# Reshaping an antibody interface against a Bacillaceae thioredoxin

Our target was a thiol-disulfide isomerase/thioredoxin from Bacillaceae: MELKKVTLEEAKEGIEQKRLYFLYLYGTNCSVCHALLPQVEDVLKDFPQITREKLNVHEIPEAAGAFSVFTIPVLLLYVNGKESIREARFVNIESFRSSLNRIVTLLD

Our starting binder was an antibody Fv: VH: QVQLVQSGAEVKKPGASVKVSCKASGYTDTDDAIHWVRQAPGQGLEWVGWISAEFSLIFYAQKFRGRVTMTRDTSISTAYMELSRLRSDDTAVYYCARVEYIDNTPILEYWGRGTLVTVSS VL: QAVLTQPPSVSGAPGQRVTISCTGSSSNSFRRLKVHWYQQLPGTAPKLLIYGNNLRPSGVPDRFSGSKSGTSASLAITGLQAEDEADYYCQSKIKRPFVWVFGGGTQLTVL

Predicted complex (target, then binder):
């Protein structure tokens, strides 16, 4: 499933309104972000209950401060508005999958 | 094997606070979720809440919201539960329990021996 | 809040079969939820007995079994022994707000 591109206000709304909200923070000319995104999308197929969106921090620089972004990509999972998973830059995709599975089964 | 070692019995007056500790011993991931469950004398088990260091999550039973605070110190593998504005009906044994995944199912596999908290004037 | 209802007590003679029921207050929610069972011997912490409705962890005798049908879960104990005299609790979750709940408990007496 492709992640929907959102604005900062849309991301804040998703965090506030959704029980499980995933945000992918990336940049325009980020080769690591481009290579990782399909792998993230593949992992998220197994978790349809998680709302998933992406935000370009190069297009929206204030998002870097809002989400404490020091490098990209950043993978965030929010549970009831609380940041529960944060992975950055050189993400181990199987570790991310394991964390999602453990948190979802704990909550479900 | 994981063991959960809890702090000793406490006697408190109404209106006071109590902080119970739960230290994990044995080598394991200290980031797994810790649940707190209490049992008043002659009564059943009552879920108080849980805390996960790994996921930075805390959930409280509605009954305890505003009076309970759960924290943890991963450097010493210890979880804490603090209950404030104590009443006599808070007298109970307070257990900590640690989640384990068996066949991808989270269950309360490891339990502490419990901490008796007595609230009396 | 969701409630898991258990009979307050059951009894049986050595060698007999007893069952302990666990009923959710919301049948639709309960139908999809996993039910776990804990044994609590006098003066001790609870111990996992059955998980995932009907699975036994290592070290639990096969005379303990669990089942779940529609609105009710059940723990069955066959070949009842004196050491089975304990309190038994069912446990499940509530999806909103990610809360765990225990049944009221059942005191088993072996006659």

The site took in a target helix running through Ser99, Arg102, Thr105, Leu106 and Leu107, strand residues between Val79 and Ile85, and the loop residues Arg19, Asn80 and Asp108. All the structures and outcomes here were computed, and none was measured.

Binder residues carry H: or L: for the heavy or light chain, and target residues have no prefix. Numbering runs sequentially along each chain. Each step was made on, and compared with, the best design so far, which I'll call the template.

## Step 1: H:E54Y + H:N104D

With H:E54Y + H:N104D installed, the design was predicted to be an inferior binder. H:Glu54, in CDR-H2, had formed a salt bridge with Arg102, while H:Asn104, in CDR-H3, had only brushed Asn101 and Thr105. The variant could not be placed reliably. Losing the charge opposite Arg102 was a plausible cost, though the changes were not tested separately.

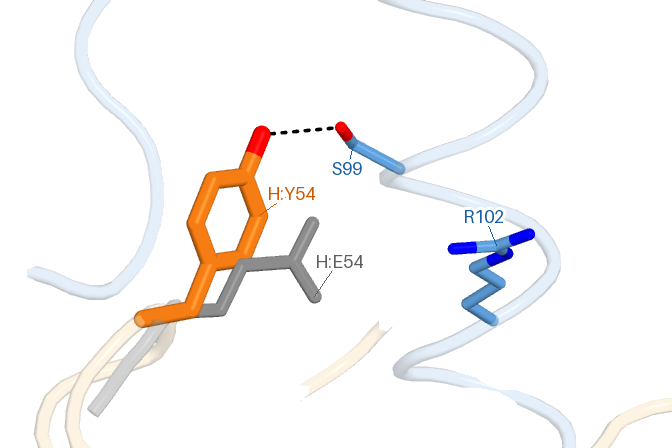
H:E54Y is shown beside Ser99 and Arg102, with the old side chain gray, the new one orange and target residues blue. Only one of the repeated predictions is pictured each time, with dashes for its possible hydrogen bonds; some don't hold up in repeat predictions, and the text doesn't count them.

## Step 2: H:S56N + H:T105N

Following H:S56N + H:T105N, predicted binding was enhanced. In CDR-H2, H:Ser56 had scarcely reached Lys82 and Glu83, whereas asparagine rested against Lys82 and made a backbone hydrogen bond to it. H:105 had no lasting contact before or after. That pointed to the strand contact as the likelier cause, without isolating it. Both changes entered the template.

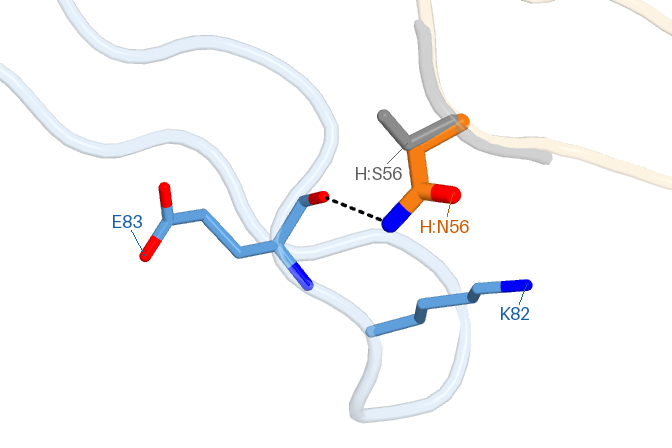
H:S56N is shown with Lys82 and Glu83.

## Step 3: H:Y101E + L:F98Y

With H:Y101E + L:F98Y, the binder was expected to grip far worse. H:Tyr101, in CDR-H3, had hydrogen-bonded to the Arg102 backbone and lain against Arg102 and Leu106. L:Phe98, in CDR-L3, had covered Leu107. No trustworthy pose emerged, so I can only infer that added polarity beside these leucines was unwelcome.

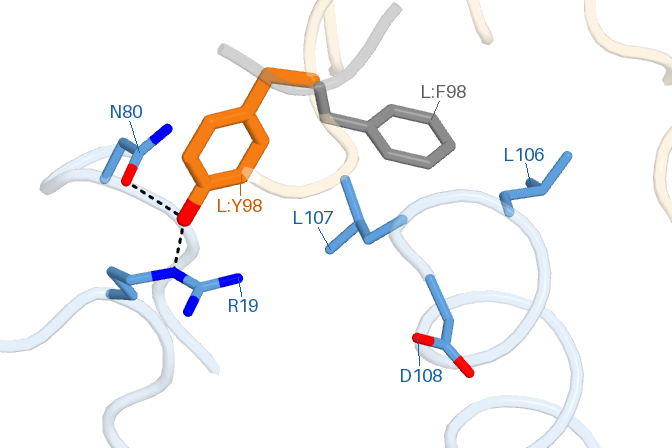
L:F98Y is shown among Arg19, Asn80, Leu106, Leu107 and Asp108.

## Step 4: H:N104G + L:K93N

The H:N104G + L:K93N variant was predicted to bind much less avidly than the template. There, H:Asn104 had hydrogen-bonded to Asn101, and L:Lys93, in CDR-L3, had bonded to the Thr105 backbone while touching Asp108. Shortening both side chains may have removed these links, but the variant's position was too uncertain to tell.

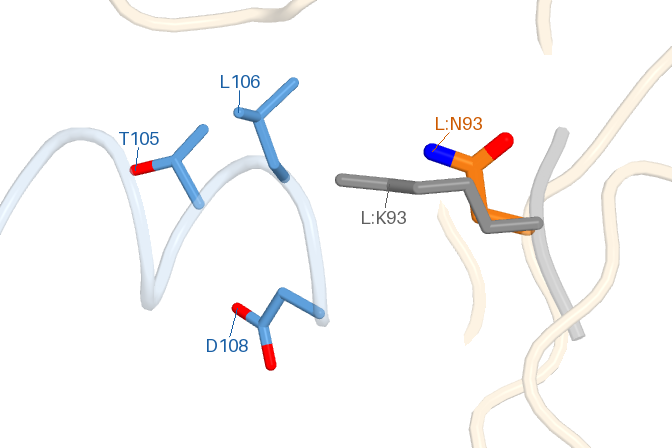
L:K93N is shown with Thr105, Leu106 and Asp108.

## Step 5: H:W50I

For H:W50I, computed affinity was higher than the template's. The CDR-H2 tryptophan had touched Leu106 and Leu107, and isoleucine kept only Leu106. Elsewhere, H:Asp32 gained a salt bridge with Arg102, L:Lys93 bonded to the Leu106 backbone, and L:Lys95 settled against Asp108. H:Asn56 lost its bond to Lys82, and H:Leu57 lost Ile103. A smaller hydrophobic residue perhaps let the surrounding loops seat better on the helix. The change was carried forward.

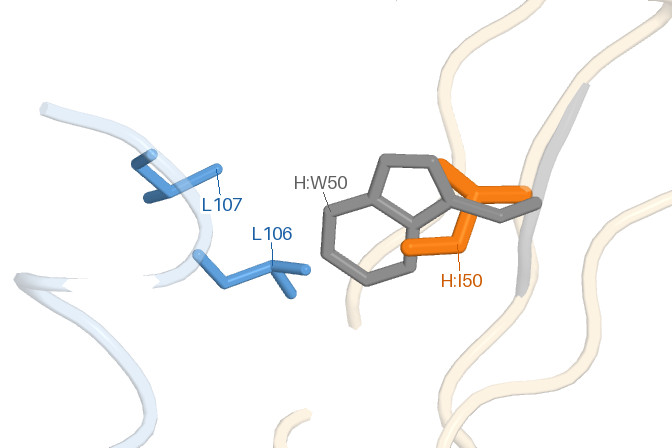
H:W50I is shown against Leu106 and Leu107.

## Step 6: H:Y101I + L:K95R

What H:Y101I + L:K95R did to modelled binding was weaken it. Isoleucine lay against Arg102 and Thr105 but lacked tyrosine's hydrogen bond to the Arg102 backbone, and the H:Asp32 salt bridge disappeared too. In CDR-L3, arginine leaned on Asp108 as lysine had. The cost therefore seemed to lie around Arg102.

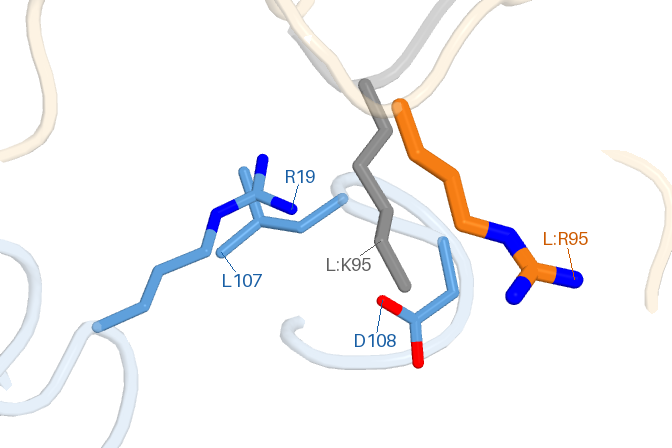
L:K95R is shown with Arg19, Leu107 and Asp108.

## Step 7: H:N56D + H:L57D

With H:N56D + H:L57D in place, the prediction was a far inferior binder. H:Asn56 had been hydrogen-bonded to the Glu83 backbone, and H:Leu57 had rested on Val79. The variant found no dependable pose. Adjacent carboxylates probably suited neither the acidic Glu83 nor the nonpolar Val79.

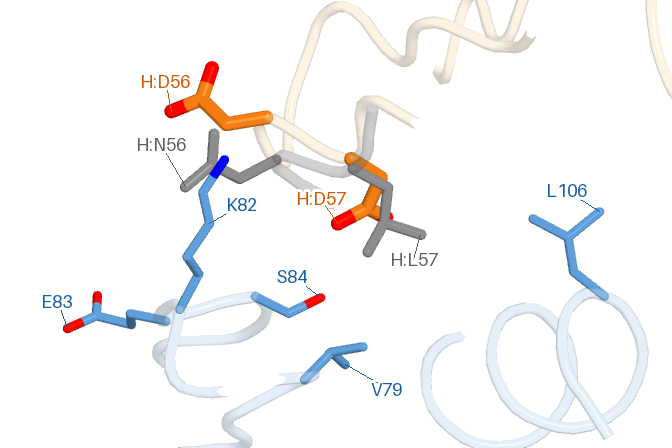
H:N56D + H:L57D is overlaid on the template's pose near Val79, Lys82, Glu83 and Ser84.

## Step 8: L:K95R

Following L:K95R alone, predicted binding was essentially unaltered. Arginine turned lysine's contact with Asp108 into a salt bridge, but either positive side chain appeared to serve, and the template kept lysine. This suggested that the loss in step 6 had come mainly from H:Y101I.

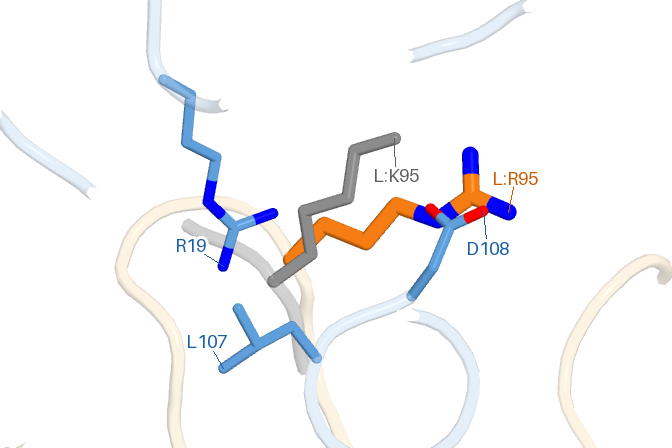
L:K95R is shown beside Arg19, Leu107 and Asp108.

## Step 9: H:Y101I + L:K95E

With H:Y101I + L:K95E, the modelled grip was far worse. Isoleucine again touched Arg102 without the backbone hydrogen bond. Glutamate gave up lysine's contact with Asp108 and merely grazed Arg19. Since the same isoleucine had cost less alongside L:Arg95, the extra loss pointed to the charge reversal, presumably through repulsion from Asp108.

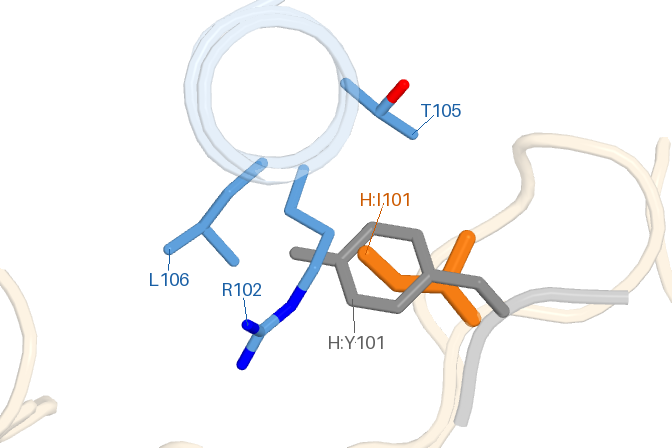
H:Y101I is shown with Arg102, Thr105 and Leu106.

## Step 10: H:N56W + L:K93V

The H:N56W + L:K93V variant was expected to bind far less avidly than the template. H:Asn56 had bonded to the Glu83 backbone. L:Lys93 had bonded to the backbones of Thr105 and Leu106 while contacting Leu106 and Asp108. Valine's side chain could offer no hydrogen bond, and tryptophan may have crowded the strand, but without a reliable pose either explanation remained a guess.

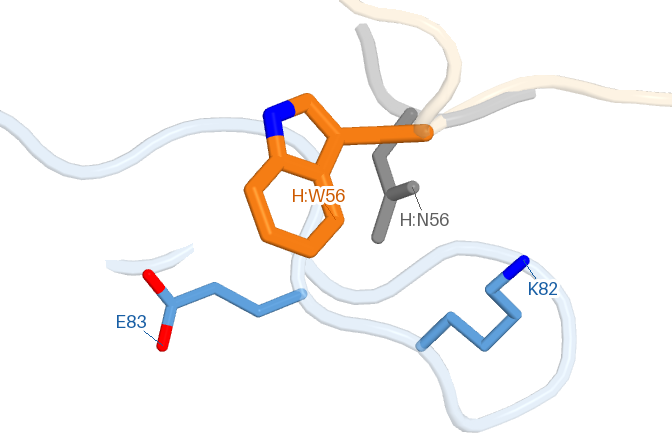
H:N56W is overlaid on the template's pose beside Lys82 and Glu83.

## Step 11: H:P106A

For H:P106A, predicted affinity rose above the template's. Alanine touched Thr105 and Leu106, just as the CDR-H3 proline had. Nearby, H:Val99 gained contact with Leu106 and H:Tyr101 with Thr105, although Arg102 lost its hydrogen bond from that tyrosine and its salt bridge with H:Asp32. Releasing proline's backbone constraint may have eased the loop's fit, but the contacts alone did not explain the gain. Alanine joined the template.

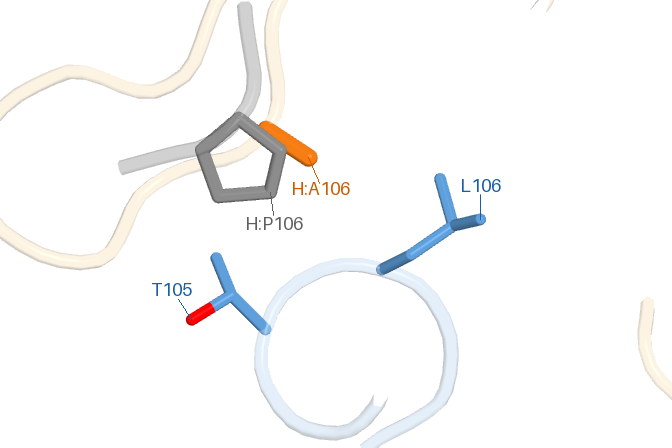
H:P106A is shown against Thr105 and Leu106.

## Step 12: H:I50W

The effect of H:I50W was to weaken computed binding. The restored tryptophan reached Leu107 as well as Leu106, and other heavy-chain residues added packing against Leu106 and Ser84. However, H:Asn56 lost its bond to the Glu83 backbone, L:Lys93 its bond to the Leu106 backbone, and L:Lys95 its salt bridge with Asp108. As in step 5, bulk here seemed to compromise polar contacts elsewhere, and isoleucine stayed.

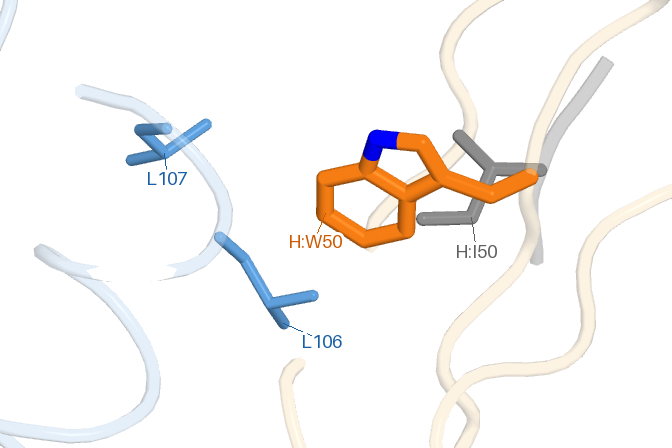
H:I50W is shown with Leu106 and Leu107.

## Step 13: L:K95A + L:F98W

With L:K95A + L:F98W installed, the binder was predicted to be inferior. Alanine surrendered the salt bridge and packing with Asp108, and only skimmed Arg19. L:Phe98 had covered Leu106 and Leu107, whereas tryptophan spread over Arg19, Leu20, Val79 and Leu107. That wider footprint apparently did not repay what was lost at Asp108 and Leu106.

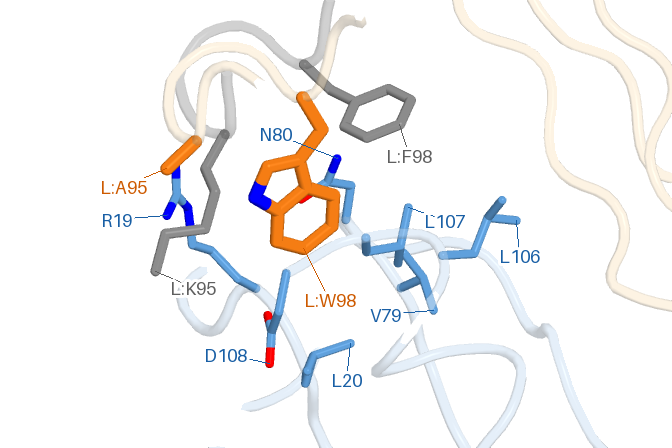
L:K95A + L:F98W is shown among Arg19, Leu20, Val79, Leu106, Leu107 and Asp108.

## Step 14: H:Y101I + L:K93S

Following H:Y101I + L:K93S, modelled binding was enhanced. Isoleucine kept tyrosine's contacts with Arg102 and Thr105 and added Leu106. Serine exchanged lysine's bonds to the Thr105 and Leu106 backbones for a bond to the Asp108 backbone. New salt bridges joined H:Asp31 to Arg102 and L:Lys34 to Asp108, and H:Phe55 met Leu106 as H:Ile50 left it.

Why might isoleucine have suited this time? Tyrosine's hydrogen bond had already gone in step 11, so replacing it perhaps cost less. Serine may also have made room around Asp108. Neither change could be credited alone, and both were kept.

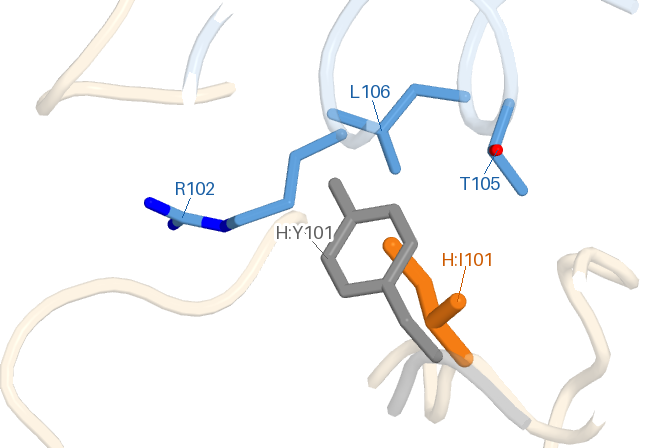
H:Y101I is shown beside Arg102, Thr105 and Leu106.

## Step 15: L:S93F

With L:S93F, the binder was predicted to hold the target far less well. Phenylalanine pressed against Leu107 and Asp108 but forfeited serine's hydrogen bond. Also lost were the L:Lys34 salt bridge, a backbone hydrogen bond between L:Lys95 and Arg19, and the contact of H:Ile101 with Leu106. The large ring probably disrupted the polar network at the helix end.

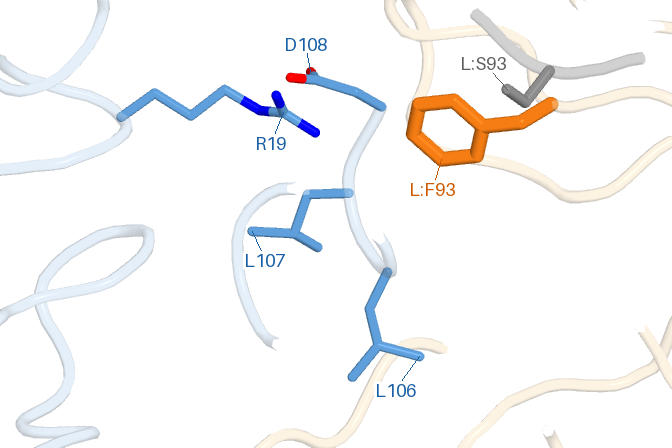
L:S93F is shown with Arg19, Leu106, Leu107 and Asp108.

## Step 16: H:F59D + L:F98L

The H:F59D + L:F98L variant was expected to bind much less avidly than the template. Both phenylalanines had lain against Leu107. Aspartate, in CDR-H2, left it and only brushed Arg19 and Asn80, while leucine kept Leu107 but missed Leu106. The H:Leu57 contact with Val79, the L:Lys34 salt bridge and the L:Lys95 packing against Arg19 also vanished. Stripping aromatic cover from the leucines was the likely cost.

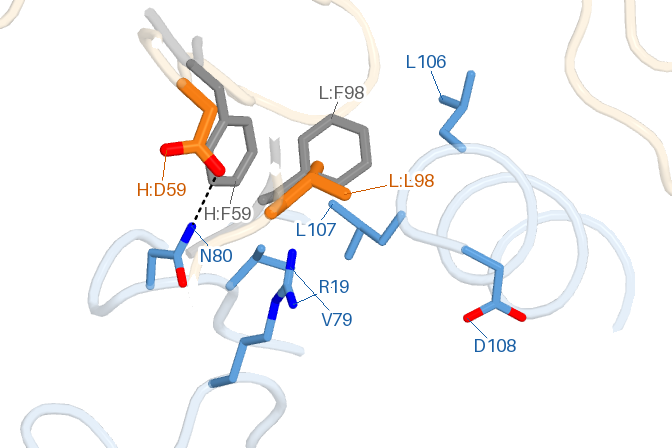
H:F59D + L:F98L is shown among Arg19, Val79, Asn80, Leu106 and Leu107.

## Step 17: H:F55D + H:N56L

For H:F55D + H:N56L, computed affinity was far lower than the template's. H:Phe55, in CDR-H2, had spanned Ser99, Arg102, Ile103 and Leu106, with a backbone hydrogen bond to Ser84. Aspartate retained only Arg102 and Ile103, forming a salt bridge with Arg102 as H:Asp31 lost its own. Leucine touched Ser84 in place of asparagine's links to Lys82 and Glu83. The new charge pair seemed a poor exchange for that packing and hydrogen bonding.

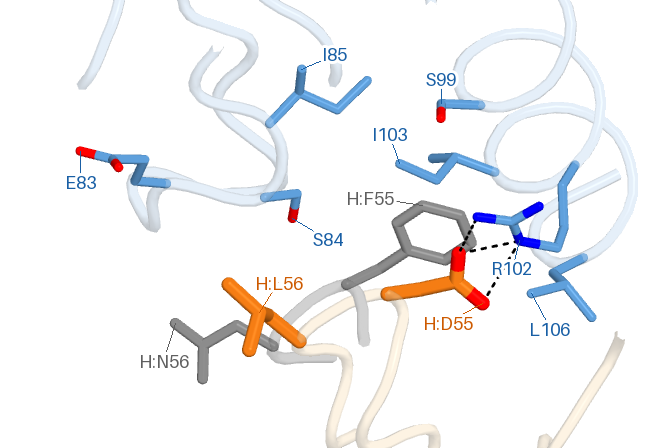
H:F55D + H:N56L is shown with Glu83, Ser84, Ser99, Arg102, Ile103 and Leu106.

## Step 18: H:F55W + L:F98W

What H:F55W + L:F98W did to predicted binding was weaken it greatly. H:Trp55 kept most of phenylalanine's contacts but traded Leu106 for Ile85. L:Trp98 also left Leu106, while staying on Leu107 and bonding to its backbone. L:Lys95 lost its hydrogen bond to Arg19 and its packing against Arg19 and Asp108. The larger rings may have displaced CDR-L3, although their separate effects were unresolved.

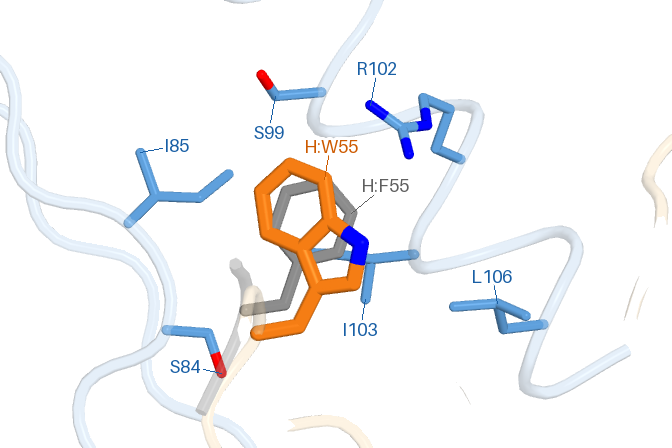
H:F55W is shown with Ser84, Ile85, Ser99, Arg102, Ile103 and Leu106.

## The resulting design

The best design came from step 14 and carried H:W50I + H:S56N + H:Y101I + H:T105N + H:P106A + L:K93S. It was predicted to bind far better than the start, with a confidently modelled interface.

Its sequence was: VH: QVQLVQSGAEVKKPGASVKVSCKASGYTDTDDAIHWVRQAPGQGLEWVGIISAEFNLIFYAQKFRGRVTMTRDTSISTAYMELSRLRSDDTAVYYCARVEIIDNNAILEYWGRGTLVTVSS VL: QAVLTQPPSVSGAPGQRVTISCTGSSSNSFRRLKVHWYQQLPGTAPKLLIYGNNLRPSGVPDRFSGSKSGTSASLAITGLQAEDEADYYCQSSIKRPFVWVFGGGTQLTVL

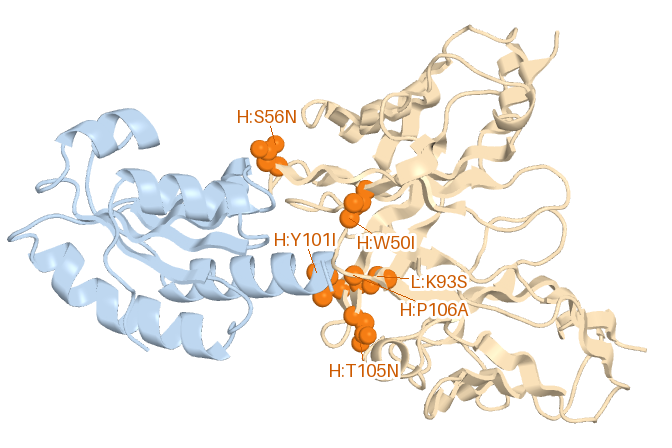
The whole complex is shown with the target pale blue, the binder pale orange and the side chains that differ from the start as orange spheres.

## What this target wanted

The predictions favored hydrophobic cover over Ile103, Leu106 and Leu107, supplied by H:Phe55, H:Phe59 and L:Phe98 with support from H:Ala33, H:Val99 and H:Ile101. They preferred isoleucine to tryptophan at H:50 and alanine to proline at H:106. The choice at H:101 depended on context, since isoleucine was favored only alongside H:Ala106 and L:Ser93.

Around that core, the favored design matched the target's polar groups. Acidic H:Asp31 and H:Glu54 faced Arg102, and basic L:Lys34 and L:Lys95 faced Asp108, with arginine an apparent equal at L:95. Small, polar L:Ser93 bonded to the Asp108 backbone, and H:Asn104 to Asn101. Along the strand, H:Asn56 supplied a hydrogen bond and H:Leu57 covered Val79.

The predictions argued against acids in place of the hydrophobic contacts or at L:95, against a bulky ring at L:93, and against enlarging the core phenylalanines to tryptophan, though much of that evidence came from paired changes. Extra packing was repeatedly disfavored when it came at the expense of the polar contacts around Asp108.